# Editing a nanobody against ribosome-binding factor A

This site on bacterial ribosome-binding factor A poses a mixed chemical problem. A charged helix, a partly polar sheet and an accessible phenylalanine lie close together, so a binder must cover nonpolar surface while finding partners for the polar groups it buries.

Target sequence: MKLVTKRQARVGDLLARTIAEMIHRKIKDPRIDGVTITGVDVSMDLKIGRVFFCIHNEDNRDQAQQGLDSSAGYLRHELRKMLRLKNVPVLSFQYDTSFEYGSKIDSILEDIEKDEKPGS

Starting nanobody: QWQLVESGGGLVQAGGSLRLSCTASGFDFELRNIAWYRQTAGNEREWVAFITSIVFTRYAKSVKGRFTISRDNAKNTVYLQMNSLKPEDTAVYYCATSYRKTLRAEEFDYWGQGTPVTVSS

Backbone model:
Amino acid sequence: MKLVTKRQARVGDLLARTIAEMIHRKIKDPRIDGVTITGVDVSMDLKIGRVFFCIHNEDNRDQAQQGLDSSAGYLRHELRKMLRLKNVPVLSFQYDTSFEYGSKIDSILEDIEKDEKPGS
Amino acid sequence: QWQLVESGGGLVQAGGSLRLSCTASGFDFELRNIAWYRQTAGNEREWVAFITSIVFTRYAKSVKGRFTISRDNAKNTVYLQMNSLKPEDTAVYYCATSYRKTLRAEEFDYWGQGTPVTVSS
């Protein structure tokens, strides 16, 4: 069950917009140049925020991941100051594979439906 | 209670254009991610386009450059502008919504009932 509450969605949207701005203005790490934030999923208890990103040059995916990971604490600290949230989620950066995965998911779903016979 | 209603489908000649609408009621639309899918008889639903609450968009390769997804949060509506239509675009078009950023059909909370589009040669 993949329920997301309105509260989780609102915090996620706020974080996504704010992190995107801070990456452009405040982070000097060249490894994250060209990174785009595509969304943030926040856990139900609001303690963890999964921050999805993509980058134009996929050869730089690992460098971007490393740069974002090293900036996570700084970003969280700045978010706490800017947004007046009592608790800001711990940021966990993930490359956004949803569109690449979408192509593979279509292939996988075809295979699953051929094997799966329930009335779902 | 969530409800999605697609509209704007119909019969159109190849090369023509249609604009589909997906209107939501009873929820905070501005926080929702919206996808368009399409389905032909006997086949699985095929993802067409996606727009997030922060207005990030992506398109299936088969429609990129011809279709444009957009949203008007004041009207609780997502649009799919379909230009340069081909007979291969003939399908029932569905909108779906989730708070998650996903293309997995099972992760969408709500689906519309669909609007048929027929593109004749």

Every structure and effect on binding here is computationally predicted, not measured. Numbering runs sequentially along each chain rather than by an antibody scheme.

Initially, the binder's CDR1 loop meets the target helix around Lys6 and Asp13. CDR2 spans that helix, target Thr38 in the sheet and target Phe99, while CDR3 reaches from target Val4 to Phe99. This design is the current lead until another replaces it.

## Trial 1: Y99P/K101F

Y99P/K101F, in CDR3, is predicted to be severely damaging and is dropped. Binder Tyr99 normally lies against target Val4, Thr5, Lys6 and Ala9, while binder Lys101 forms a salt bridge with target Asp96. The variant cannot be placed reliably, so losing the tyrosine surface or the charge pair is only a plausible explanation.

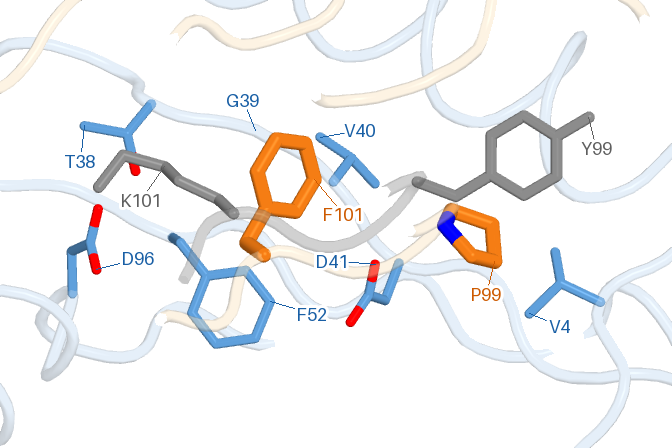
Y99P/K101F near target Val4, Thr38 and Asp96, with old side chains gray, new ones orange and target residues blue. Here and below, any dashes link polar atoms that lie close in one sampled model; the text counts only contacts that most of the models share.

## Trial 2: F56G/R58S

F56G/R58S, in CDR2, comes out behind the current lead in the prediction. Binder Phe56 covers target Thr36, Thr38, Cys54 and Phe99, and binder Arg58 also touches that last ring. Shortening both probably strips away useful packing, although the variant's position is uncertain.

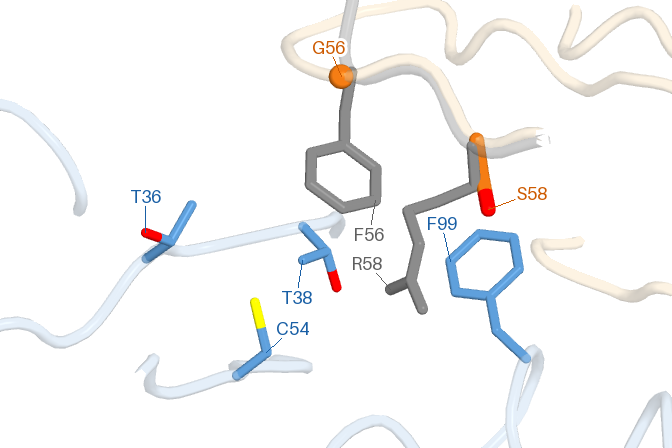
F56G/R58S overlaid on the earlier pose, near target Thr36, Thr38, Cys54 and Phe99.

## Trial 3: S53M/F56Y

The calculation strongly disfavors S53M/F56Y, and neither edit is kept. Binder Ser53 hydrogen-bonds to target Asp13 and has a backbone hydrogen bond with target Arg17. Methionine replaces its hydroxyl with bulk, while tyrosine adds a polar tip to the ring at 56. Either could interfere, and no dependable complex emerges to distinguish them.

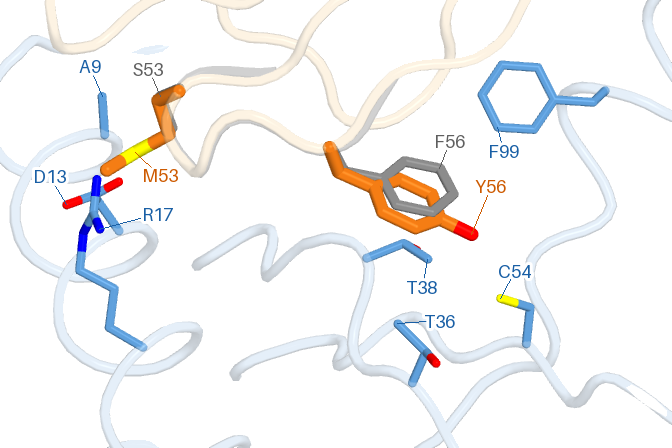
S53M/F56Y overlaid on the earlier pose, near target Asp13, Arg17, Thr38 and Phe99.

## Trial 4: R100L/L103W

R100L/L103W is predicted to be tolerated without gain, so the current lead stands. In CDR3, Leu100 keeps target Val4 and adds Lys2, while Trp103 trades target Phe99 for Asp96, Thr97, Ser98 and Tyr101. The binder shifts, gaining and losing contacts elsewhere in exchanges that may cancel.

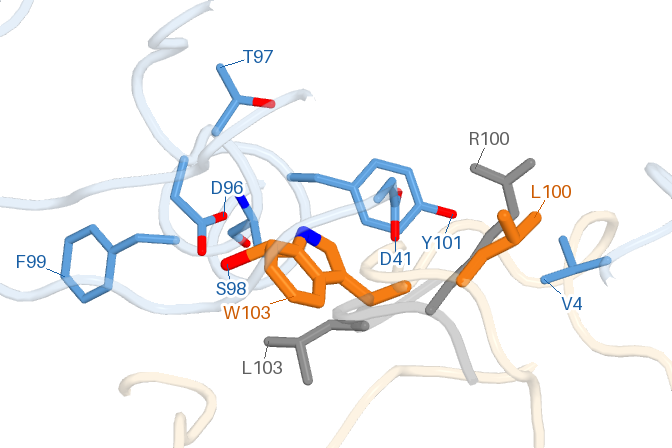
R100L/L103W beside target Val4, Asp96, Phe99 and Tyr101.

## Trial 5: R104K

R104K comes out level in the prediction and is not adopted. Binder Arg104 only grazes target Tyr101, and lysine finds no lasting partner. Keeping the same charge at the rim apparently changes little.

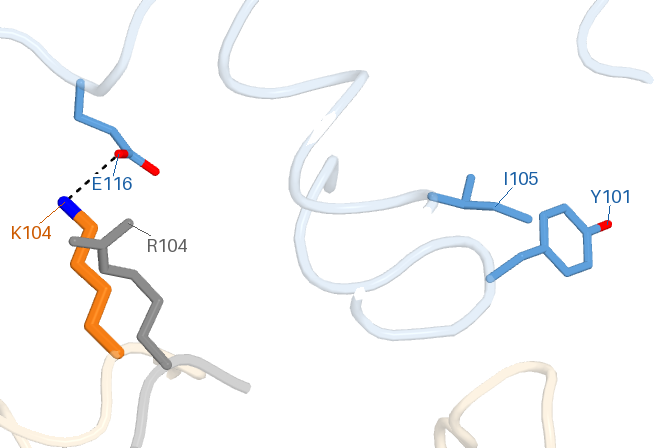
R104K near target Tyr101, Ile105 and Glu116.

## Trial 6: K101H/E107D

K101H/E107D is favored by the calculation and becomes the current lead. Binder His101 replaces lysine's salt bridge to target Asp96 with a hydrogen bond, rests against target Thr38 and Phe52, and gains a backbone hydrogen bond with target Asp41 as the binder shifts. A compact polar ring seems suited to this partly polar sheet. Binder Asp107 merely brushes target Lys2, but this trial cannot separate the two edits.

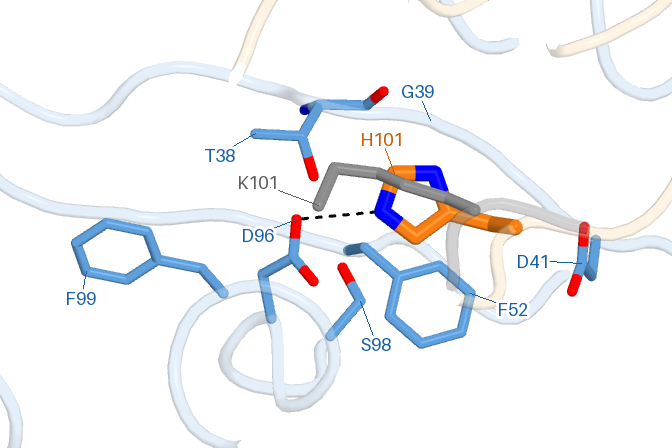
K101H among target Thr38, Asp41, Phe52 and Asp96.

## Trial 7: I34M/R58G

I34M/R58G is predicted to be neutral and is set aside. Binder position 34 has no steady contact with either side chain. Gly58 nearly lets go of target Phe99, but binder Phe56 recovers a contact with that ring lost in trial 6, perhaps compensating.

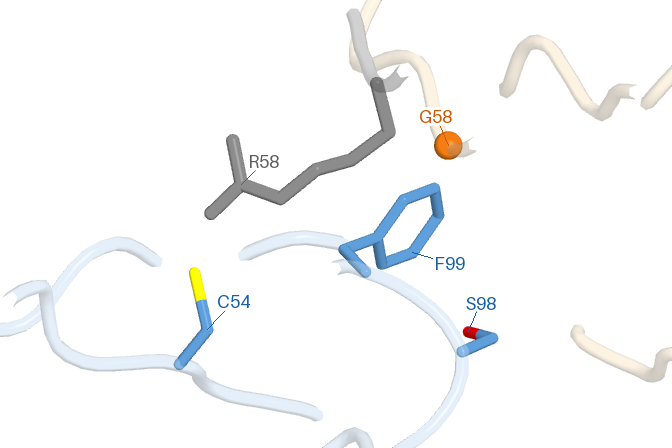
R58G near target Cys54, Ser98 and Phe99.

## Trial 8: R58A

R58A alone is predicted to be advantageous and is carried forward. Alanine keeps arginine's contact with target Phe99, and binder Phe56 again returns to that ring. A methyl group may be small enough to leave its neighbor room while offering packing that glycine lacks.

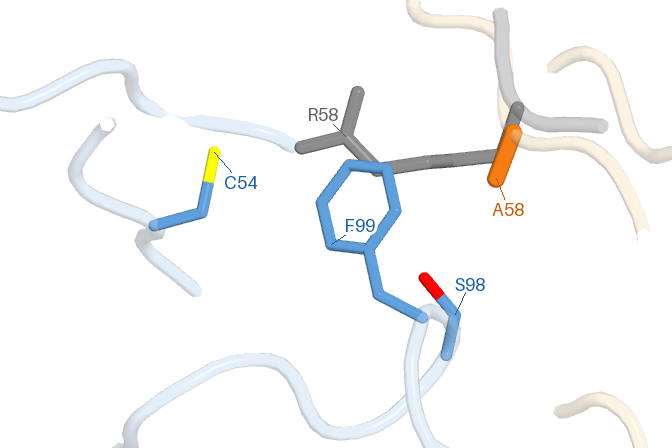
R58A beside target Cys54, Ser98 and Phe99.

## Trial 9: T52N/L103P

T52N/L103P comes out ahead in the prediction, and both edits join the current lead. Binder Thr52 scarcely reaches target Thr38, whereas the longer Asn52 hydrogen-bonds to its backbone. Binder Leu103, by now against target Ser98 and Tyr101, gives way to a proline against target Ser98 and Phe99. The binder also shifts, exchanging other contacts. The new hydrogen bond, a stiffer CDR3 or both could account for the gain.

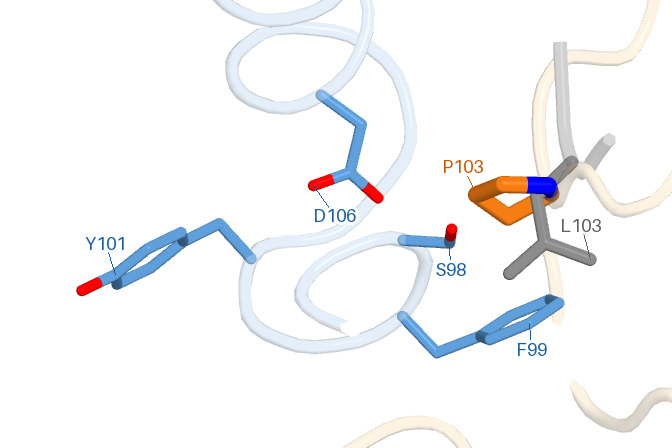
L103P near target Ser98, Phe99 and Tyr101.

## Trial 10: S53T

S53T falls far behind in the prediction, so serine stays. Threonine preserves both hydrogen bonds with target Asp13 and Arg17, yet the binder moves. Its Asp28 loses a salt bridge to target Lys6, and its His101 loses the backbone bond with target Asp41. One extra methyl in a close fit may therefore disturb distant contacts.

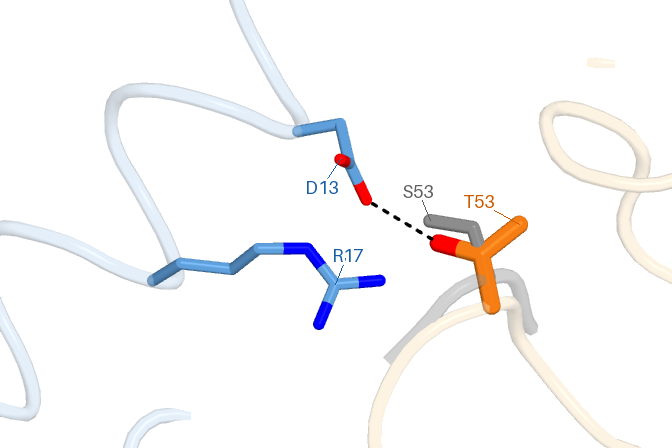
S53T beside target Asp13 and Arg17.

## Trial 11: F50W/V55D

The calculation favors F50W/V55D, in CDR2, and it becomes the current lead. Binder Trp50 meets target Phe99 as phenylalanine did, and its broader ring may cover that surface better. Position 55 has no steady target contact before or after, but the pose changes, so aspartate could contribute indirectly.

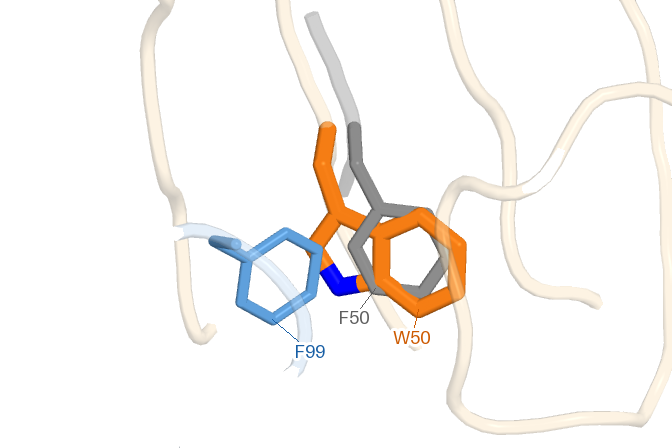
F50W beside target Phe99.

## Trial 12: D28N/A58G

D28N/A58G is predicted to be highly damaging and is discarded. Binder residue 28, now uncharged, parts from target Lys6, while Gly58 hardly reaches target Phe99. The binder shifts, and its Ile54 leaves target Ala16. Loosening two separate parts of the interface together may explain the cost.

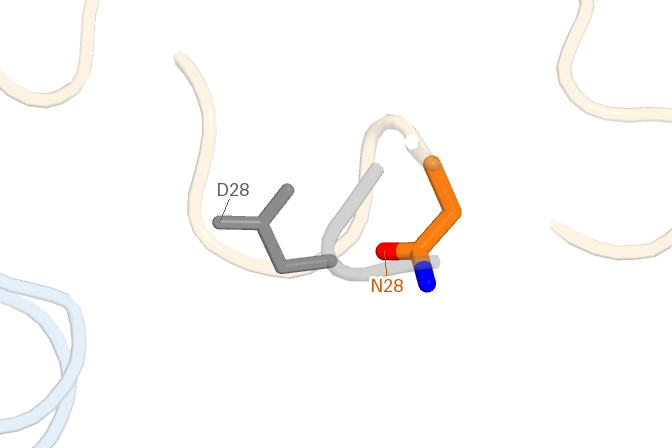
D28N with the old binder overlaid on the new pose and no target residue close enough to draw.

## Trial 13: F27L/D28N

F27L/D28N, in CDR1, is predicted to be tolerated, leaving the current lead unchanged. Binder position 27 remains without a steady partner, and Asn28 here retains the contact with target Lys6. The negative charge thus seems dispensable, which points to A58G, or its combination with D28N, as the trouble in trial 12.

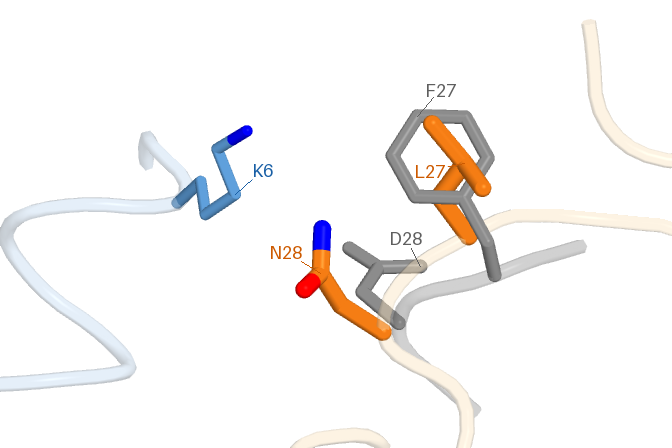
F27L/D28N near target Lys6.

## Trial 14: L31A/N52Y

L31A/N52Y is heavily disfavored by the calculation and is not kept. Binder Leu31 lies along target Lys6, Arg10 and Asp13, a stretch alanine probably cannot cover. Tyrosine at 52 may be too large to reproduce asparagine's bond to the target backbone. Both explanations are tentative because the variant has no reliable placement.

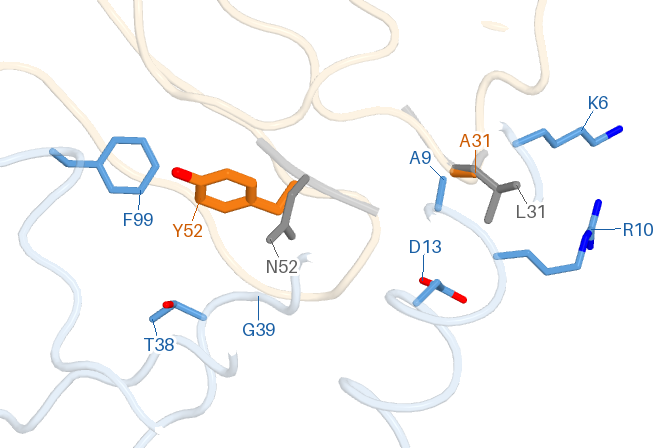
L31A/N52Y overlaid on the earlier pose, near target Lys6, Arg10, Asp13 and Thr38.

## Trial 15: F27W/P103E

The prediction puts F27W/P103E far behind the current lead. Binder Glu103 keeps target Phe99 but loses Ser98, and position 27 still makes no steady contact. These small contact changes do not explain so large a drop. A charge beside the aromatic ring, a looser CDR3 or crowding within CDR1 might contribute.

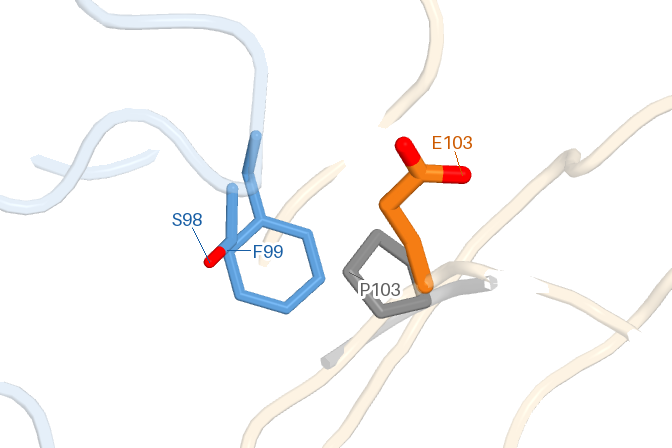
P103E near target Ser98 and Phe99, with the old binder overlaid on the new pose.

## Trial 16: H101K

H101K, restoring the starting residue, is predicted to be very damaging, so histidine stays. Lysine now forms a salt bridge with target Asp13 and lies along target Gly39 to Asp41, giving up histidine's hydrogen bonds with target Asp41 and Asp96. This single edit supports a role for histidine in trial 6 and suggests that a new salt bridge need not repay lost hydrogen bonds.

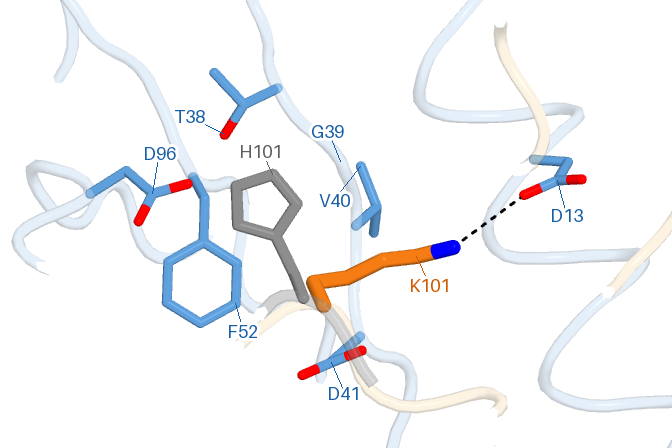
H101K among target Asp13, Asp41, Phe52 and Asp96.

## The resulting design

The best design comes from trial 11. It carries F50W/T52N/V55D/R58A/K101H/L103P/E107D and comes out far ahead of the start in the prediction, with a confidently modelled interface.

Final sequence: QWQLVESGGGLVQAGGSLRLSCTASGFDFELRNIAWYRQTAGNEREWVAWINSIDFTAYAKSVKGRFTISRDNAKNTVYLQMNSLKPEDTAVYYCATSYRHTPRAEDFDYWGQGTPVTVSS

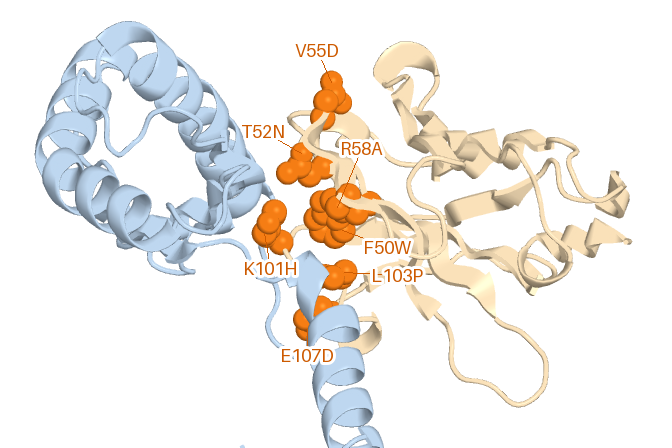
The whole final complex, with the target pale blue, the binder pale orange and side chains that differ from the start as orange spheres.

## What this target wants

Around target Phe99, the predictions favor a largely nonpolar enclosure: binder Trp47, Trp50 and Phe56, with compact Ala58 and Pro103. At the sheet they favor well-placed polar groups, with binder Asn52 bonding to the backbone of target Thr38 and binder His101 linking target Asp41 and Asp96. Along the charged helix, the favored design retains binder Leu31, Ile54 and Tyr99 for packing and Ser53 for hydrogen bonding, while position 28 accepts aspartate or asparagine.

Single edits give the clearest support to binder Ser53, Ala58 and His101, and the other preferences rest on paired edits or modelled contacts. The predictions argue against extra bulk at 53 and lysine at 101 and, less certainly, against trimming 31 or 56, glycine at 58, tyrosine at 52, proline at 99 or glutamate at 103.